Interviewer: The starting design is an antibody Fv against a DUF493 domain-containing protein from a Deltaproteobacteria bacterium.

Target: MIDEGVRGFPCFYTFKVFGRRDDAFCERVRAVVAARAGAVALDSVRVRTSEHGKYLCISILTHLHSRDQMELIYGDLRAEQDVLLCL

Starting design: VH: EVQLVESGGGVVQPGGSLRLSCVASGFRVRESHMNWVRQAPGKGLEWVAFVIRYVGITYYAESVRGRFTISRDDSKNTVFLQMDSLRPEDTAIYYCAKGNVEFDDSGELVVDNHWGQGTLVTVSS VL: QSALTQPASVSGSPGQSITISCTGTSSFNLGNKGISWYRQHPGEAPKAIIFDDDLRLSGISNRFSGSKFGNTASLTISGLQAEDEADYYCAAKIKVGDWLFGGGTKVTVL

Predicted complex (target, then binder):
Amino acid sequence: MIDEGVRGFPCFYTFKVFGRRDDAFCERVRAVVAARAGAVALDSVRVRTSEHGKYLCISILTHLHSRDQMELIYGDLRAEQDVLLCL
Amino acid sequence: EVQLVESGGGVVQPGGSLRLSCVASGFRVRESHMNWVRQAPGKGLEWVAFVIRYVGITYYAESVRGRFTISRDDSKNTVFLQMDSLRPEDTAIYYCAKGNVEFDDSGELVVDNHWGQGTLVTVSS
Amino acid sequence: QSALTQPASVSGSPGQSITISCTGTSSFNLGNKGISWYRQHPGEAPKAIIFDDDLRLSGISNRFSGSKFGNTASLTISGLQAEDEADYYCAAKIKVGDWLFGGGTKVTVL
């Protein structure tokens, strides 16, 4: 009913990122988010792998302070080489 | 059944404006990433604009940045493309498209992609 | 000029295999980019058939396969059928939601 993506800032927001698995992908995605949002706690990151281990889905709970911050994070995420989609 | 129906194309002079509509059925537009992609006569495809699901953040091809605006009306289940300062080079069929990636029940990556049939925009004097 | 080069046309007889190439330039290398393939029958909208180099979309026949080696991506159609006659476009992912398309290849079934 209400737009569940944005209610106002500050807010907690989960970035959901699909990409090809490699050893550093999760840390690269976390670092991209942390560069704009500050510290990302270890337990704020969830990883799901595909059945055959080829792809990852990374969910990162992030404390956002503005829409500009959210837009910068999405801009950086979509520019990452191994990211297939960011939600 | 997923369907996308574009409308609003037509003939316009250089410098003019048009607003394209893409009415969706079978899914809610706010829940999907939505795109406009165009195809000029005798040429290939060109991505134009993209809107992120829910939050509605938008991105544009450099060729249209500052002139085109993608927007979404969730209550009408419709995506729009406002095209201002039109140039002859903008002449094309404009397609609305949805895309998504998710893991299915078996854990396999599934790619979902649907296109409308397009609407023709002609920019000529 | 597109940074992705495809042959203008490729033809084959029913039952044969054909391959469509998609080659980057010296300044636009495909090795680290995801390549997708689209088919467009005359008078119809394009349809994605391959995503991320080699992942077939749901409902796409296993006669279609994608591959990439170095600066060249390839779409192979085996067991060629009349319905495969269409235009085929490769696309390189620049960013999520931002794709650069090749010029297209017309496939003719003889």
């Amino acid at each position: 009913m209400i737009d569940e993506g944005v209610r106002g800032f500050p807010c907690f927001y989960t970035f959901k990122v699909f990409g090809r698995r490699d050893d550093a992908f999760c840390e690269r995605v976390r670092a991209v988010v942390a560069a704009r949002a500050g510290a990302v706690a270890l337990d704020s990151v969830r990883v799901r792998t595909s059945e055959h281990g080829k792809y990852l889905c990374i969910s990162i709970l992030t404390h956002l302070h503005s829409r500009d911050q959210m837009e910068l994070i999405y801009g950086d995420l979509r520019a990452e080489q191994d990211v297939l989609l960011c939600l | 059944e997923v369907q996308l129906v574009e409308s609003g194309g037509g003939v316009v002079q250089p410098g003019g404006s048009l607003r394209l509509s893409c009415v969706a059925s079978g899914f809610r537009v706010r829940e999907s990433h939505m795109n406009w992609v165009r195809q000029a006569p005798g040429k290939g495809l060109e991505w134009v604009a993209f809107v992120i699901r829910y939050v509605g953040i938008t991105y544009y091809a450099e060729s249209v940045r500052g002139r085109f605006t993608i927007s979404r009306d969730d209550s009408k289940n419709t995506v729009f493309l406002q095209m201002d300062s039109l140039r002859p080079e903008d002449t094309a069929i404009y397609y609305c498209a949805k895309g998504n990636v998710e893991f299915d029940d078996s854990g396999e990556l599934v790619v979902d992609n649907h296109w409308g049939q397009g609407t023709l925009v002609t920019v000529s004097s | 000029q597109s940074a992705l080069t495809q042959p203008a046309s490729v033809s084959g007889s029913p039952g044969q295999s054909i391959t469509i190439s998609c080659t980057g330039t010296s300044s636009f290398n495909l090795g680290n980019k995801g390549i997708s393939w689209y088919r467009q029958h005359p008078g119809e909208a394009p349809k994605a058939i391959i995503f991320d180099d080699d992942l077939r979309l749901s409902g796409i026949s296993n006669r279609f396969s994608g591959s990439k080696f170095g600066n060249t991506a390839s779409l192979t159609i085996s067991g060629l059928q009349a319905e495969d006659e269409a235009d085929y476009y490769c696309a390189a992912k620049i960013k999520v939601g931002d794709w650069l398309f090749g010029g297209g290849t017309k496939v003719t079934v003889l």

How does it sit?

Designer: The structures and outcomes here all come from computation, with nothing measured experimentally. Numbering runs sequentially along each chain; binder residues carry VH or VL, and all others are the target's.

VH V101, VH F103 and VH L109 gather around F18 on the target's strands, and VH H33 lies against L85 and L87. VH I52, VH V55 and VH I57 cover the helix around Y74. VL V96 hydrogen-bonds to R78, while VL D52 and VL D54 form salt bridges with R20 and K54.

Interviewer: With that as the reference, what do VH I52W and VL G97A do?

Designer: They are predicted to be helpful, and this candidate becomes the reference. The larger tryptophan keeps Y74 and reaches C86, while the alanine's backbone hydrogen-bonds to R78. Either replacement could account for the gain.

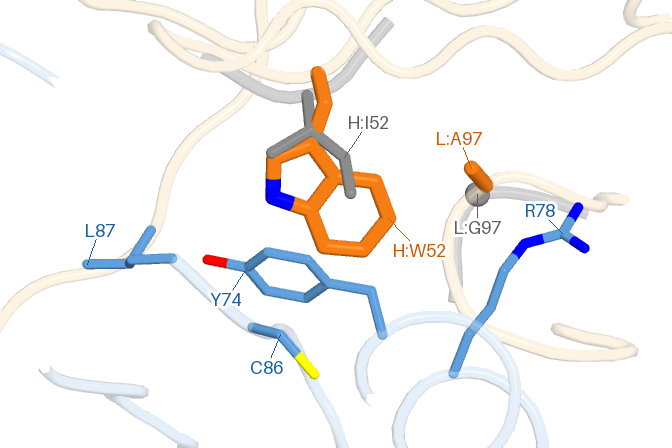
VH I52W and VL G97A, with old side chains gray, new ones orange, and target Y74, R78, C86 and L87 blue. These views use one predicted model apiece and draw its polar contacts as dashes; the discussion ignores those that don't recur across predictions.

Interviewer: What about VH R53M with VL K33T?

Designer: The predicted effect is negative. Methionine still rests on L87 but, being uncharged, gives up the salt bridge to D3. That may matter more than VL K33's lost brush with Q81.

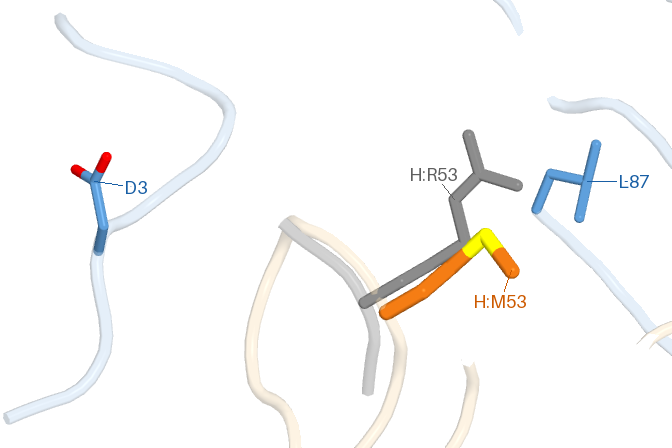
VH R53M with target D3 and L87.

Interviewer: And VH L109F with VL V96P?

Designer: That is predicted to be very harmful. Phenylalanine keeps leucine's partners, F18 and Y55, but proline loses the hydrogen bonds to R78 and the packing against R78, V83 and L85. Lacking a backbone NH, it is the likelier cause.

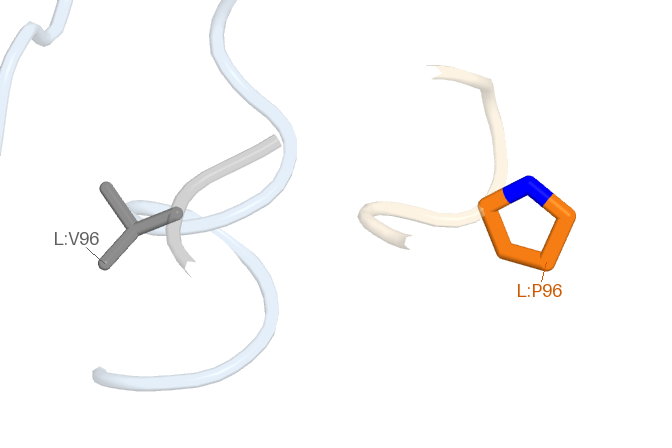
VL V96P, with the old binder laid onto the new pose.

Interviewer: How do VH V55K, VH N100F and VH G107S fare?

Designer: Their predicted effect is strongly negative. Lysine brings charge to a largely hydrophobic patch, losing Y13 and a hydrogen bond to R67. Phenylalanine finds no stable partner, and serine loses glycine's backbone bond to E51. Their shares cannot be separated.

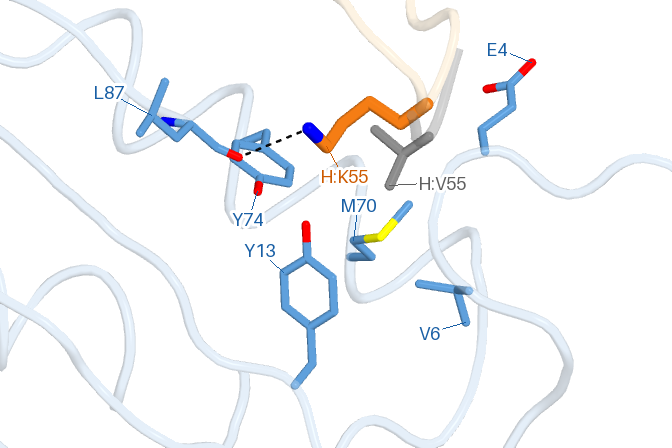
VH V55K with target Y13, M70 and Y74.

Interviewer: VH Y59D and VL L55R?

Designer: The pair is predicted to be harmful, although aspartate forms a salt bridge with R78. Arginine hydrogen-bonds to Y55 but sits near the positive K54, and VH V101 leaves F18 and L85. Repulsion and lost packing may outweigh the new bonds.

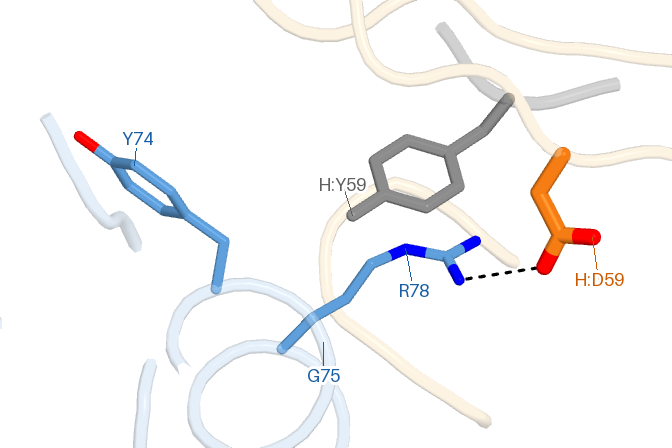
VH Y59D with target Y74, G75 and R78.

Interviewer: What happens with VH G56E and VL G34K?

Designer: The predicted effect is negative. Glutamate only grazes R67, as glycine does, while lysine puts a positive charge beside R20. VL D53 loses its salt bridge to R20 and VL D54 gains one, suggesting a disturbed charge network.

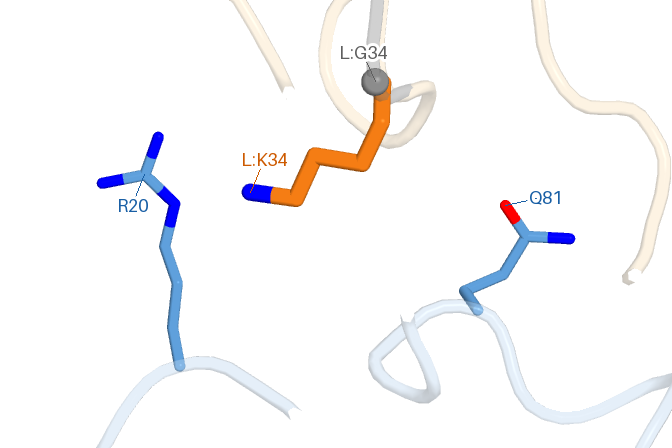
VL G34K with target R20 and Q81.

Interviewer: And VH Y54N with VL K95E?

Designer: This candidate is predicted to be harmful. Glutamate turns a like-charge encounter with R78 into a salt bridge, but the smaller asparagine gives up tyrosine's hold on I2, D3 and E4. The contacts do not settle which replacement is responsible.

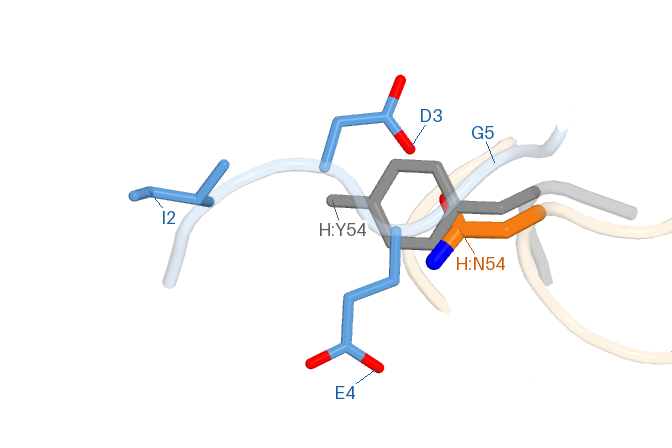
VH Y54N with target I2, D3, E4 and G5.

Interviewer: What of VH Y54F, VH G56V and VH F103L?

Designer: Together they are predicted to be very harmful. Leucine loses F18, T49, Y55 and L56, plausibly because it cannot span the strands as a ring does. VH F54 loses the hydrogen bond to D3 and most nearby packing, and valine makes no lasting contact.

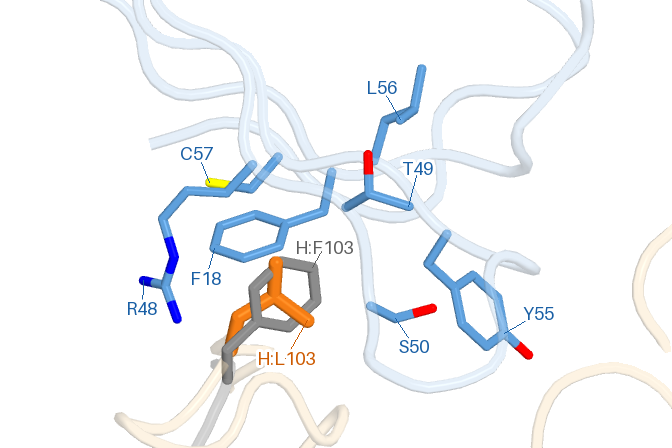
VH F103L with target F18, R48, S50, Y55 and C57.

Interviewer: VH Y59R with VL D53Q?

Designer: Here the predicted effect is negative. Arginine places its charge against R78, and neutral glutamine drops the salt bridge to R20. Both seem poorly matched to these basic residues.

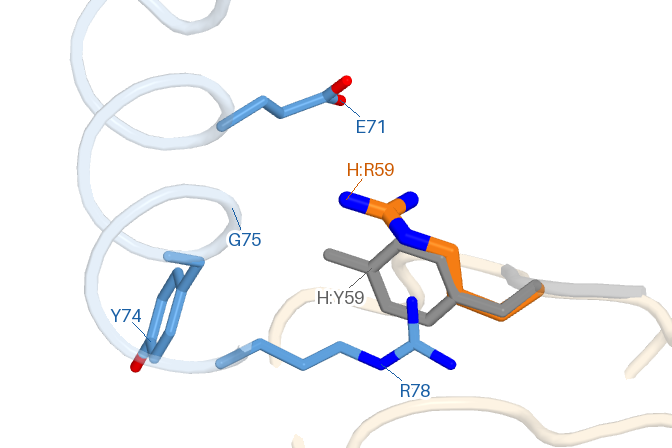
VH Y59R with target E71, Y74, G75 and R78.

Interviewer: How about VH G107F and VL V96D?

Designer: The predicted effect is large and negative. Phenylalanine adds packing around F18 and C57, but aspartate loses all of valine's contacts. As with proline, this suggests that VL position 96 needs to stay seated against R78 and L85.

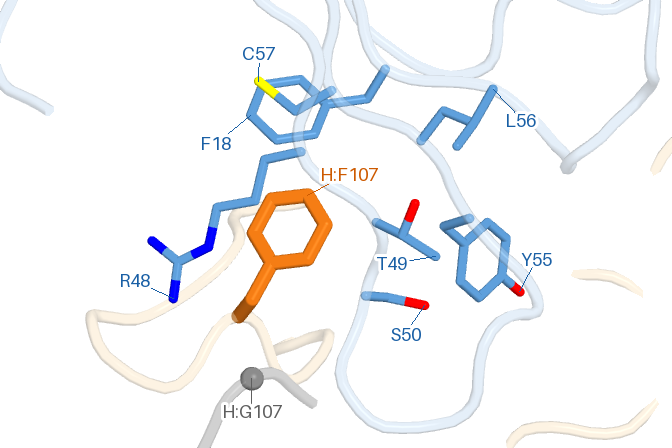
VH G107F with target F18, R48, T49, S50 and C57.

Interviewer: And VH W52L, VH Y54G and VH N100G?

Designer: They are predicted to be harmless, with no real gain, so the reference stays. Leucine keeps Y74, and VH N100 has little contact to lose. Removing the tyrosine suggests that its hold on the target's N-terminal loop is dispensable.

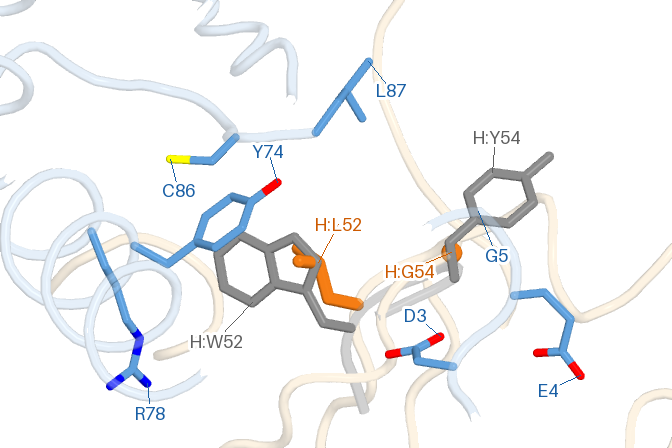
VH W52L and VH Y54G with target D3, E4, Y74 and C86.

Interviewer: What do VH W52I, VH Y54N and VH V101L give?

Designer: A neutral predicted effect. Isoleucine loses C86 and asparagine loosens from the N-terminal loop, while the longer leucine adds L84 to F18 and L85. Gains and losses may cancel.

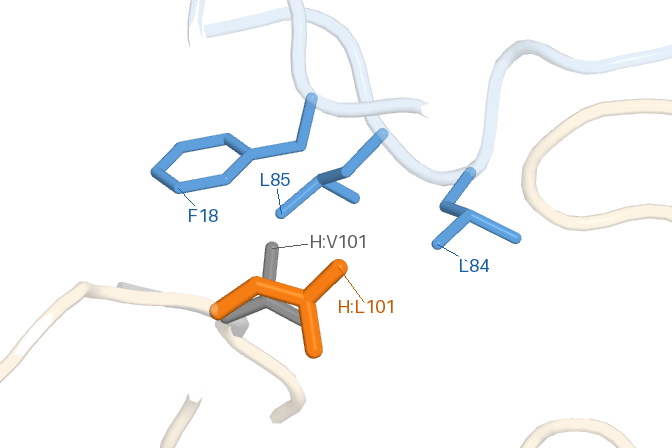
VH V101L with target F18, L84 and L85.

Interviewer: VH Y54D and VH G107L?

Designer: This pair is predicted to be harmless, leaving the reference in place. Aspartate sits near the similarly charged D3, while leucine trades the backbone bond to E51 for packing around F18 and C57, which may compensate. Glycine is apparently not essential there.

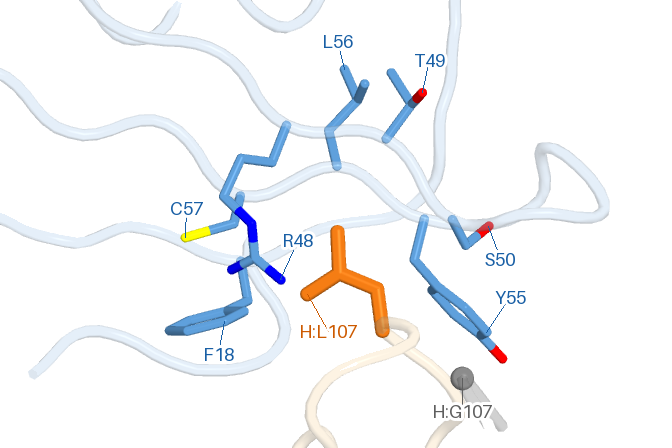
VH G107L with target F18, R48, S50 and C57, the old binder laid onto the new pose.

Interviewer: What about VH G56T with VH E108Y?

Designer: The predicted effect is negative. Tyrosine lies against E51 and H52, and threonine gains a backbone bond to R67 as VH V55 loses its own. These contacts do not readily explain the decline.

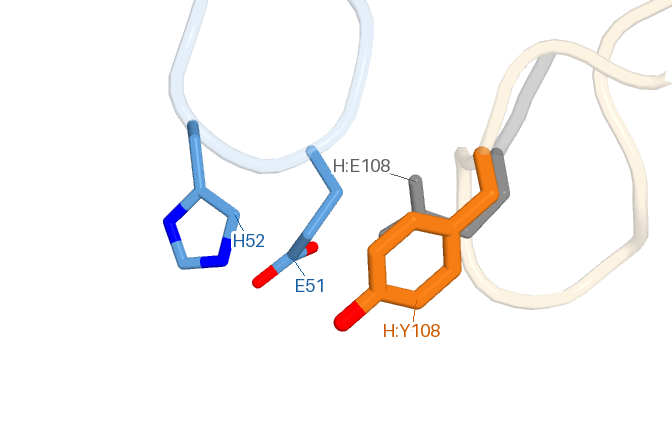
VH E108Y with target E51 and H52.

Interviewer: And VH Y54K with VL V96M?

Designer: They are predicted to be helpful, and both enter the reference. Methionine keeps the R78 hydrogen bonds and L85 packing, exchanging V83 for C86. A flexible hydrophobic chain seems to suit this spot. Lysine only skims D3 and E4, though its charge may complement them, so neither earns sole credit.

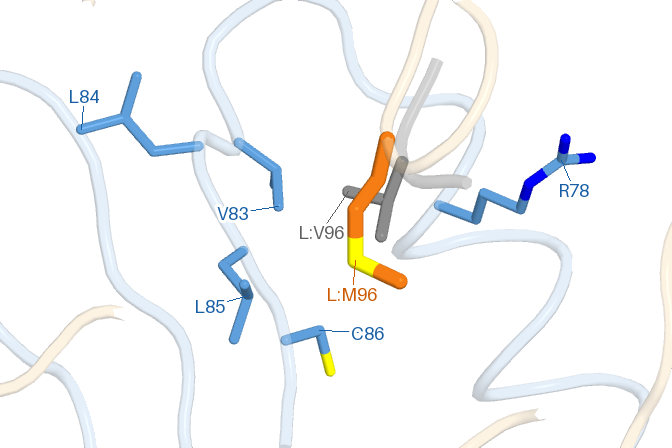
VL V96M with target R78, V83, L85 and C86.

Interviewer: How do VH W52M, VH V101L and VL D53Y fare?

Designer: The predicted effect is positive, making this candidate the reference. Methionine keeps only Y74, leucine retains F18 and L85, and tyrosine forfeits the R20 salt bridge, so direct contacts do not explain it. The benefit may be indirect: VH H33 regains L87, and VL N32 hydrogen-bonds to R20 and D82.

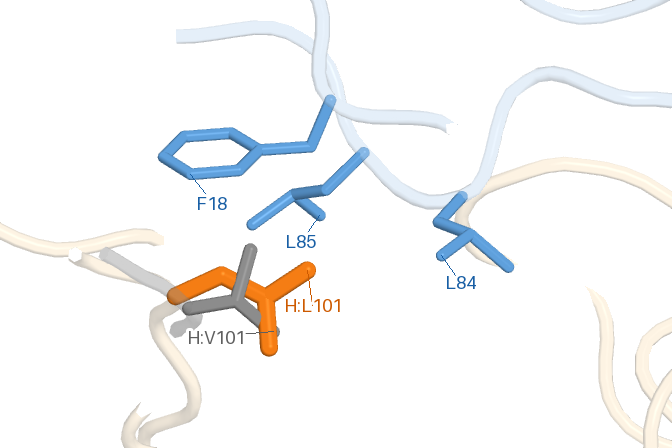
VH V101L with target F18, L84 and L85.

Interviewer: VH F103L with VL K93A?

Designer: That is predicted to be harmful. Leucine loses Y55 and L56, while alanine cannot reproduce lysine's hydrogen bonds to the Q81 and V83 backbones or its contact with L84. Either loss could matter.

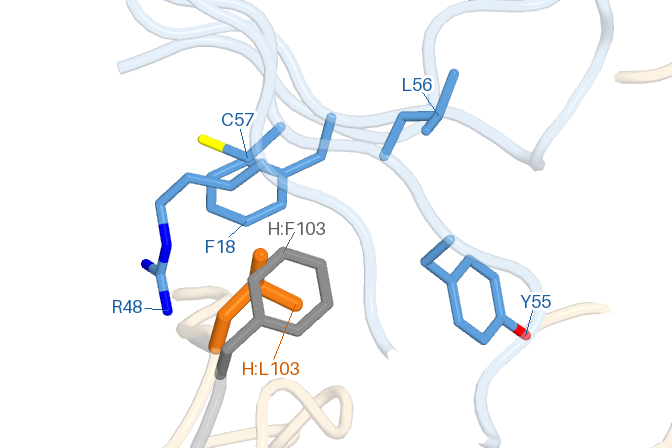
VH F103L with target F18, R48, Y55, L56 and C57.

Interviewer: Which design comes out best?

Designer: The one carrying VH I52M, VH Y54K, VH V101L, VL D53Y, VL V96M and VL G97A. Its predicted binding is far better than the starting design's, and its interface is modelled with confidence.

Final design: VH: EVQLVESGGGVVQPGGSLRLSCVASGFRVRESHMNWVRQAPGKGLEWVAFVMRKVGITYYAESVRGRFTISRDDSKNTVFLQMDSLRPEDTAIYYCAKGNLEFDDSGELVVDNHWGQGTLVTVSS VL: QSALTQPASVSGSPGQSITISCTGTSSFNLGNKGISWYRQHPGEAPKAIIFDYDLRLSGISNRFSGSKFGNTASLTISGLQAEDEADYYCAAKIKMADWLFGGGTKVTVL

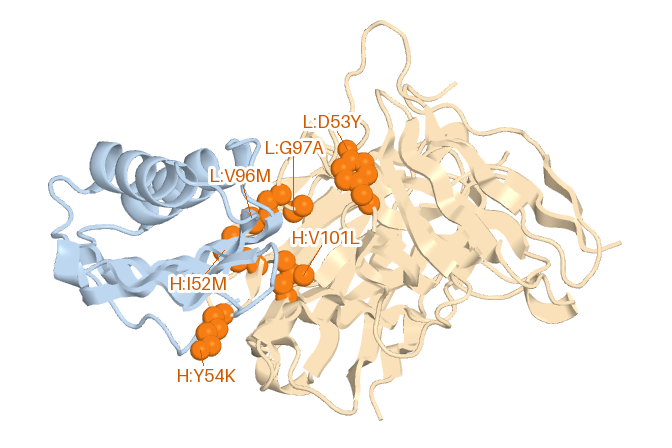
The final complex, with the target pale blue, the binder pale orange and side chains that differ from the start as orange spheres.

Interviewer: So what does this target want from a binder?

Designer: The predictions favor hydrophobic cover over F18, Y55 and L85, with an aromatic ring at VH 103 and aliphatic side chains at VH 101 and VH 109. They favor nonpolar residues at VH 52 and VH 55 against the helix, and tyrosine at VH 59 beside R78. VL 96 does best as a hydrophobic residue whose backbone can bond to R78, with lysine at VL 93 reaching the nearby target backbone. VH 54 accepts varied side chains.

They disfavor proline or aspartate at VL 96, shrinking VH 103, charge at VH 55 or VH 59, replacing VH G56, and new positive charge beside R20, K54 or R78. Because replacements come in groups, each preference is an inference, but preserving packing and backbone bonds looks more dependable than adding a salt bridge.